# Changing a minibinder against TIM50-B

The target was the FCP1 homology domain of mitochondrial import inner membrane translocase subunit TIM50-B from Drosophila melanogaster.

Target sequence: YVQPPYTLVLEIKDVLVHPDWTYETGWRFKKRPGVDVFLKECAKYFEIVVYTAEQGVTVFPLVDALDPNGCIMYRLVRDSTHFDGGHHVKNLDNLNRDLKRVVVVDWDRNSTKFHPSNSFSIPRWSGNDNDTTLFELTSFLSVL

Starting binder: MSSSSSSDDDEDYTPEEYRELLERMERIAEGFFRTNPGNEVLRRYFNERVERIKRRYLERHGQ

Folding the sequences together gives this model.
Amino acid sequence: YVQPPYTLVLEIKDVLVHPDWTYETGWRFKKRPGVDVFLKECAKYFEIVVYTAEQGVTVFPLVDALDPNGCIMYRLVRDSTHFDGGHHVKNLDNLNRDLKRVVVVDWDRNSTKFHPSNSFSIPRWSGNDNDTTLFELTSFLSVL
Amino acid sequence: MSSSSSSDDDEDYTPEEYRELLERMERIAEGFFRTNPGNEVLRRYFNERVERIKRRYLERHGQ
């Protein structure tokens, strides 16, 4: 098999999902419009990695539910972040990848401040159903 | 279900669909680069994608 030449690093909260609460389900995560297409199409061009300040107990079941087709190659959680100035900052050296081929998608520039030239900032998702960001990002990163 | 082959740059585009694709990619890219002007990795990736699409189109249309 052949691995994609670029790595796409994705934050989860307010990038791919937004926390939601109902009496029926309790806490769950709402999916950002277009997330299924986004993961499927970007997996054609990228090794996809999740990197978040959340703990594994929250992240692993969420990613299993979000990505049933296995588009996400692995997951980095809080233990892989560096706490600096009140923020859990991503350290891309923990990827063991050539940083010339790593793009990090996040809404929060504080979480990517160690690697500003790799930081791809997108609008924070509030849970609104009319958000088009992931559809536009899919078109940009693939041919959709 | 989703059974697409390798990538969308392998699609057979009509000349009009090809033109519209390139224009849309450029428009969307301008927005993202405006908000992320220093991301050299992203810019290199995008340029490589555009060139791959152009190369595949020319190969399929005998150029």

Every structure and outcome here reflects a model's prediction of the interface; none was measured in a laboratory.

## Trial 1: N39L

N39L made binding less likely, by the model, so the starting design remained the incumbent. Asn39, in the loop between the binder's helices, had hydrogen-bonded to the backbone of target Asn118 and Ser119. Leucine lay against target Phe120 instead, which probably could not make up for losing the amide's bonds.

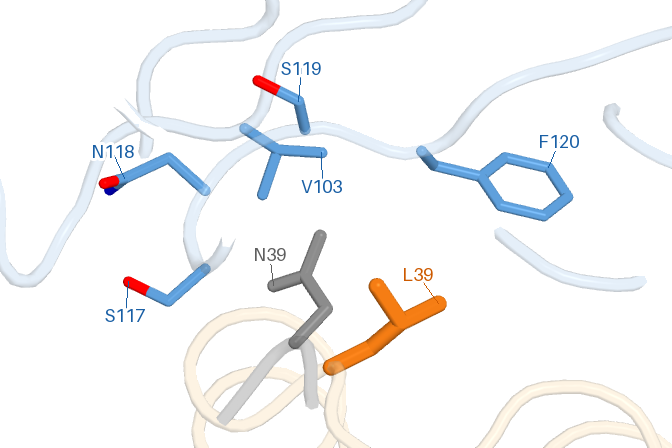
N39L near target Asn118, Ser119 and Phe120, with the old side chain gray, the new one orange and target residues blue. These views use one predicted model apiece and draw its polar contacts as dashes; some don't hold up in repeat predictions, and the text doesn't count them.

## Trial 2: T35S+Y45L

T35S+Y45L brought a large predicted loss and was discarded. Binder Thr35 had bonded through its backbone to target Arg109, while binder Tyr45 had contacted target Tyr6, Phe46 and Leu141. The variant could not be placed reliably, leaving the cause unresolved.

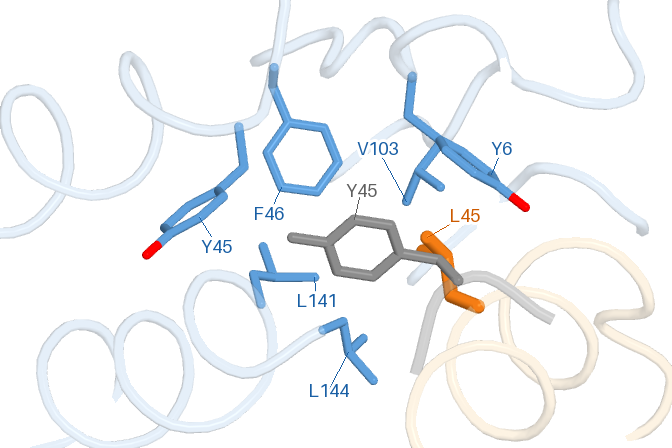
Y45L with target Tyr6, Phe46 and Leu141.

## Trial 3: I28H+N36Y

I28H+N36Y probably lowered computed binding and was not kept. In the binder's first helix, His28 traded isoleucine's hydrophobic contact with target Phe140 for a hydrogen bond to Ser139. Binder Tyr36 reached target Pro123 and Glu136 but lost asparagine's bond to the Ser121 backbone. Either exchange could have been costly.

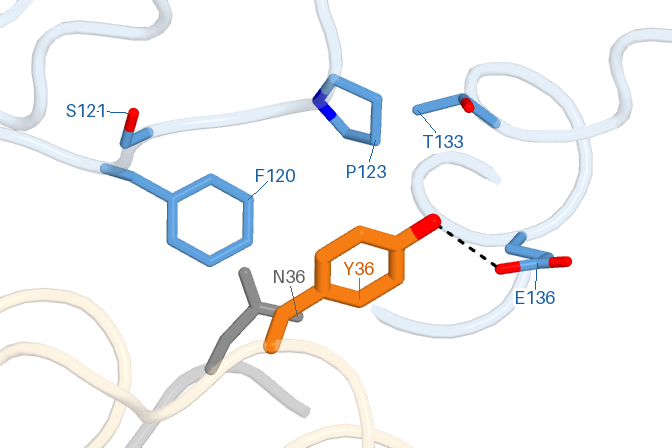
N36Y near target Phe120, Ser121, Pro123 and Glu136, with the old binder laid onto the new pose.

## Trial 4: S6A+G31P

The calculation favored S6A+G31P, which became the incumbent. Neither original residue had steadily contacted the target. Afterward, Ala6 in the binder's N-terminal tail only grazed target Val143, and Pro31 in its first helix still had no lasting partner. Proline restricts a backbone that glycine leaves flexible, but the contacts did not explain the gain.

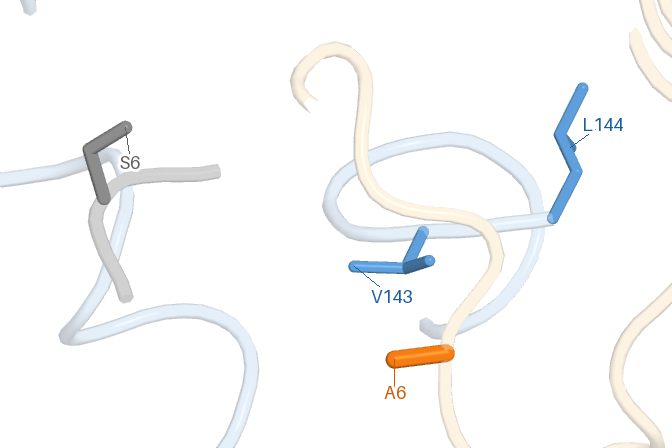
S6A near target Val143 and Leu144, with the old binder laid onto the new pose.

## Trial 5: D8L+Y45L

D8L+Y45L gave a slight predicted gain and was carried forward. Binder Leu8 rested on target Val143, a nonpolar side chain that aspartate had only brushed. In the binder's second helix, Leu45 kept target Tyr6 and Phe46 and exchanged Leu141 for Leu144. Leucine was therefore tolerable here, although neither change could be credited alone.

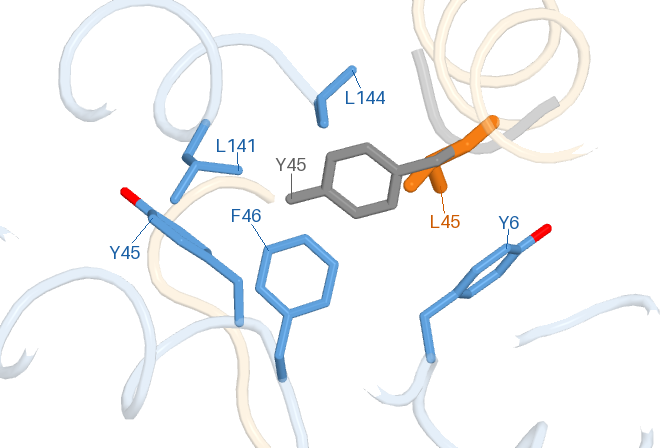
Y45L among target Tyr6, Phe46, Leu141 and Leu144.

## Trial 6: L45W

With L45W, computed binding went up slightly, giving a new incumbent. Binder Trp45 retained leucine's partners, added target Arg101, Val102 and Val103, and hydrogen-bonded to the Lys100 backbone. The broad indole ring, with its NH donor, plausibly suited a hydrophobic patch edged by exposed backbone.

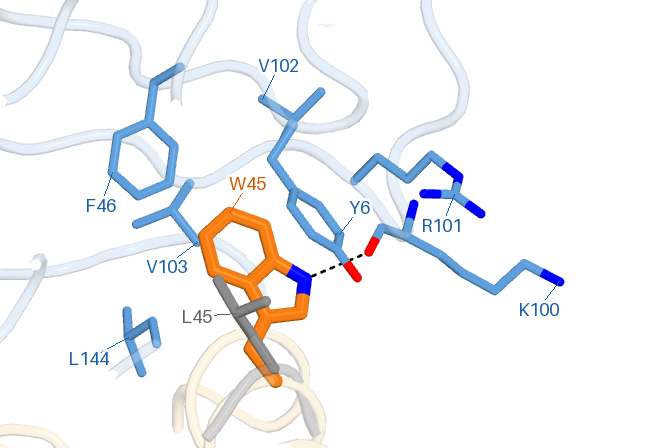
L45W with target Tyr6, Phe46, Lys100, Arg101 and Val103.

## Trial 7: E30A+W45L

E30A+W45L was predicted to bind more weakly and was dropped. Binder position 30 had no stable target contact in either form. Binder Leu45 touched only target Tyr6 and Leu144, so the loss of tryptophan's wider packing and hydrogen bond seemed the likelier cause.

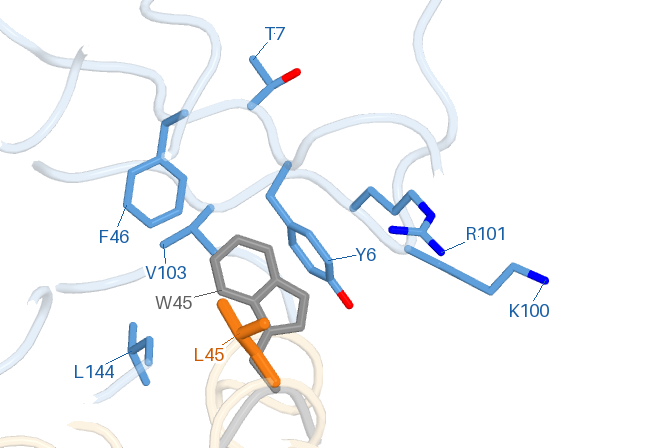
W45L with target Tyr6, Lys100, Val103 and Leu144.

## Trial 8: N36E

N36E was strongly disfavored by the calculation, and the incumbent stood. Binder Glu36 formed a salt bridge with target Arg109 and kept asparagine's contacts with Phe120 and Ser121. Nearby, however, binder Thr35 lost its bond to target Arg109, and binder Asn39 lost hold of target Asn118. The longer, charged side chain may have unsettled the loop's hydrogen-bond network.

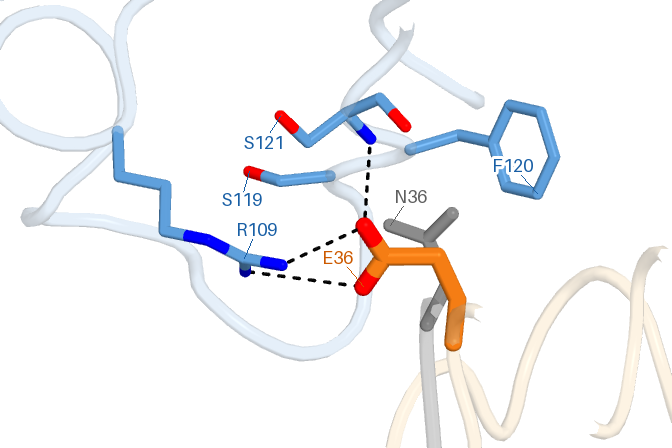
N36E beside target Arg109, Phe120 and Ser121.

## Trial 9: F46V

F46V made binding far less likely, by the model, and was rejected. Binder Phe46 had leaned on target Leu144; with valine, no dependable bound arrangement emerged. A small, beta-branched residue might have weakened both that packing and the second helix itself.

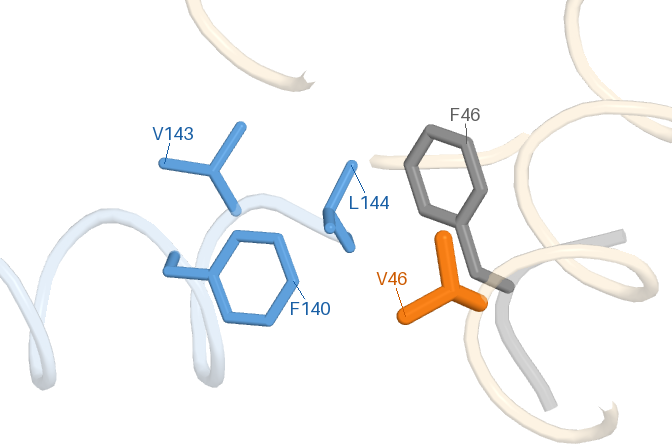
F46V with target Phe140, Val143 and Leu144.

## Trial 10: E11R+T35S

E11R+T35S left computed binding about level, and the incumbent stayed. Binder position 11 had no regular target partner before or after. Binder Ser35 preserved threonine's bond to target Arg109, understandably for an interaction made through the binder's backbone.

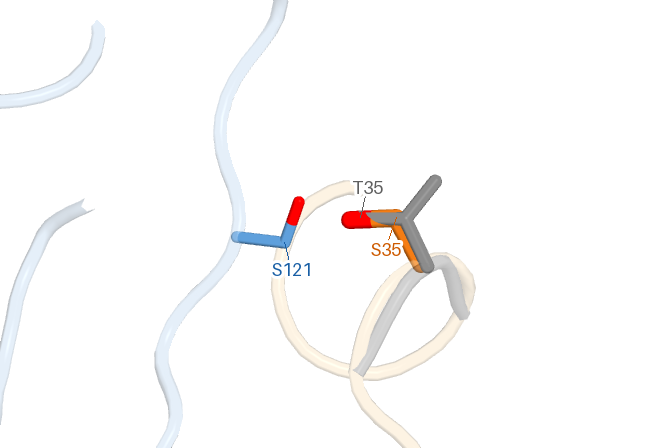
T35S near target Ser121.

## Trial 11: E11R+W45L

E11R+W45L produced a predicted loss and was set aside. Binder Arg11 again found no steady partner. Binder Leu45 held target Tyr6, Phe46 and Leu144 but gave up the stretch from Lys100 to Val103. Since E11R had been tolerated in trial 10, removing tryptophan was probably responsible.

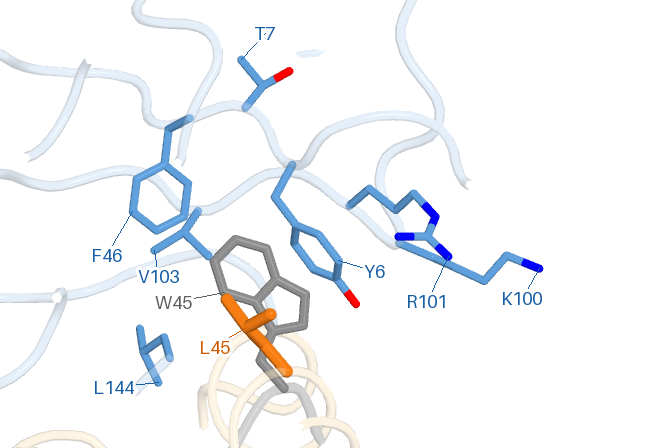
W45L among target Tyr6, Phe46, Lys100 and Leu144.

## Trial 12: F32I+N36T

Computed binding fell sharply with F32I+N36T, so neither change was kept. Binder Phe32 had covered target Phe120, Glu136, Leu137 and Phe140, while binder Asn36 had bonded to target Arg109 and Ser121. The beta-branched replacements may have lacked the necessary reach, but their placement was too uncertain to tell.

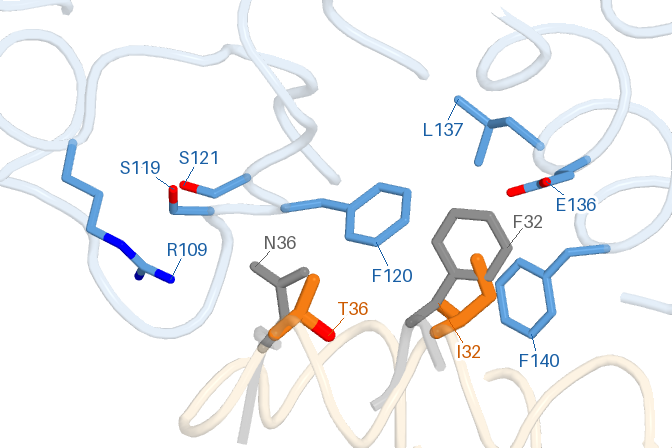
F32I+N36T with target Arg109, Phe120, Ser121 and Phe140.

## Trial 13: S4L+W45Y

S4L+W45Y was predicted to bind much more weakly, leaving the incumbent in place. Binder position 4 moved from target Tyr45 to Ser142 and Val143. The binder's own Tyr45 kept target Tyr6, Phe46 and Leu144 but lacked tryptophan's contacts with Lys100 through Val103, and binder Val41 lost its backbone bond to target Ser117. Tyrosine did not reproduce the indole's interactions, though the tail change may also have contributed.

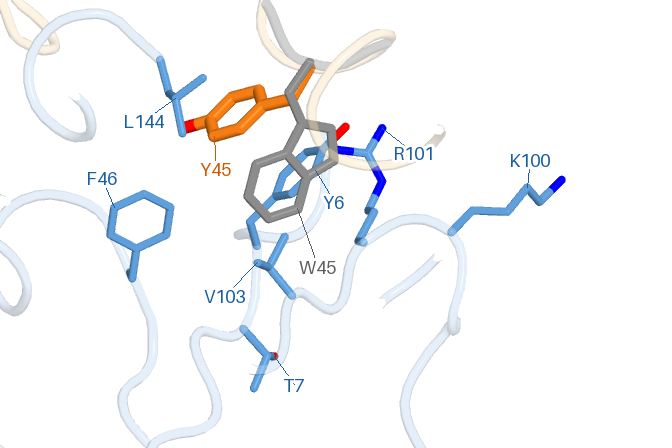
W45Y with target Tyr6, Phe46, Lys100 and Leu144.

## Trial 14: N39V+W45L

The calculation disfavored N39V+W45L, and it was not adopted. Binder Val39 still touched target Asn118 and Ser119, but its side chain could not hydrogen-bond to their backbone. Binder Leu45 retained only target Tyr6 and Leu144. Both changes removed polar anchors, and either could account for the loss.

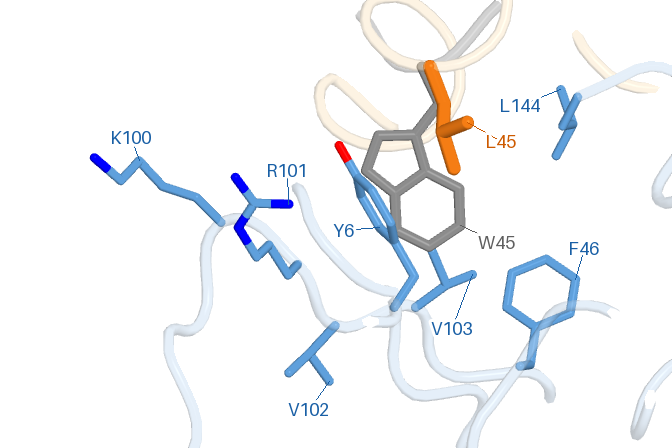
W45L near target Tyr6, Lys100, Val103 and Leu144.

## Trial 15: L42A+W45L

L42A+W45L was predicted to bind more tightly and became the incumbent. Binder Ala42 kept target Phe120 but released Val103 and Phe140, and binder Leu45 contacted only target Tyr6. Meanwhile, binder Asn39, Val41 and Phe46 gained contacts with target Phe120, Asn118 and Val143, respectively.

W45L had accompanied losses whenever binder Leu42 was present, which suggested that alanine made the difference. A smaller residue may have let the second helix settle differently against the target, but L42A was never tested alone.

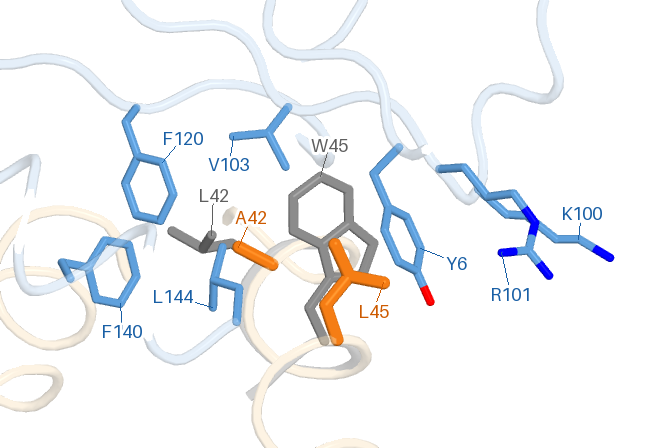
L42A+W45L with target Tyr6, Val103, Phe120 and Phe140.

## Trial 16: I28Q+T35E

I28Q+T35E made little predicted difference and was not carried forward. Binder Gln28 stayed against target Ser139 but lost Phe140, suggesting that this hydrophobic contact was dispensable here. Binder Glu35 maintained the backbone bond to target Arg109, as serine had in trial 10.

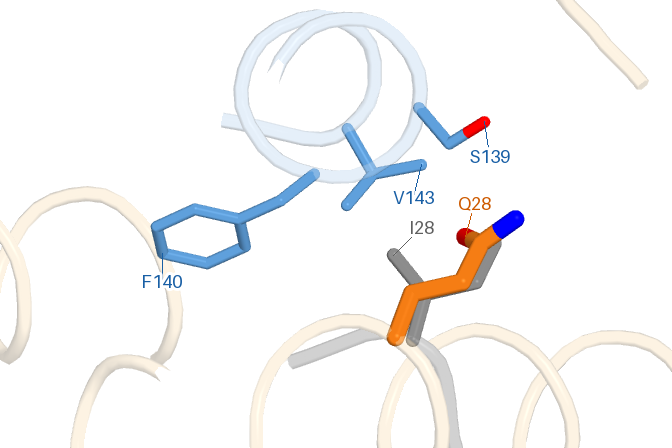
I28Q beside target Ser139, Phe140 and Val143.

## Trial 17: F32M+E40R

With F32M+E40R, computed binding was essentially unchanged, and the incumbent remained. Binder Met32 kept target Phe140 and exchanged Glu136 and Leu137 for Phe120. Binder Arg40 retained the backbone bond to target Ser117 and added packing and further hydrogen bonding there. Flexible methionine may have substituted adequately for the ring, or the changes may have offset each other.

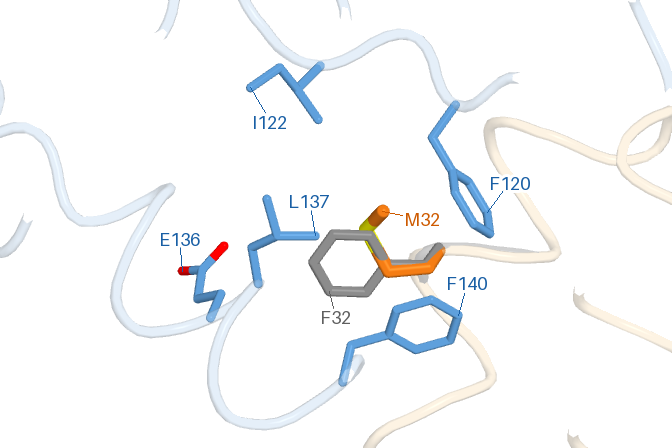
F32M among target Phe120, Glu136, Leu137 and Phe140.

## The final design

The best design came from trial 15 and carried S6A+D8L+G31P+L42A+Y45L. It was far more likely to bind than the start, by the model, and its interface was predicted with confidence.

Final binder: MSSSSASLDDEDYTPEEYRELLERMERIAEPFFRTNPGNEVARRLFNERVERIKRRYLERHGQ

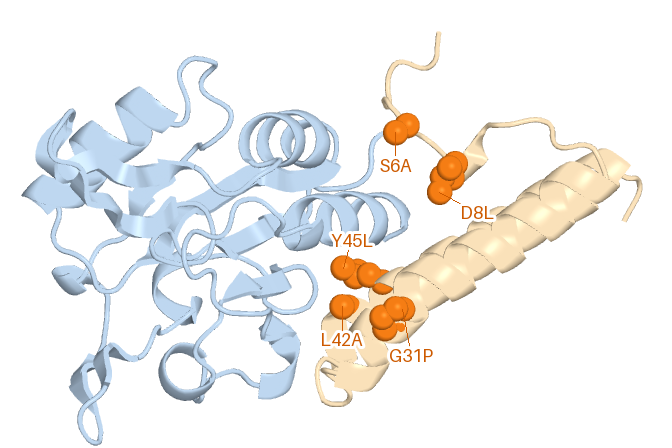
The whole final complex, with the target pale blue, the binder pale orange and side chains that differ from the start as orange spheres.

## What this target wants

The predictions favored hydrophobic cover over target Phe120 and the stretch from Leu137 to Leu144. Binder Phe32, Phe33 and Phe46 supplied much of it, with Leu8 and Met25 also meeting target Val143. Beside this patch, they favored small, neutral amides at binder positions 36 and 39, bonded to the target backbone at Asn118, Ser119 and Ser121. Binder position 35 bonded through its backbone and appeared more permissive.

Binder positions 42 and 45 were best considered together: tryptophan was preferred at 45 beside Leu42, but Ala42 with Leu45 was favored over that pair. The predictions argued against replacing either loop asparagine with the residues tried, even to gain a salt bridge, and against shrinking binder Phe46 to valine.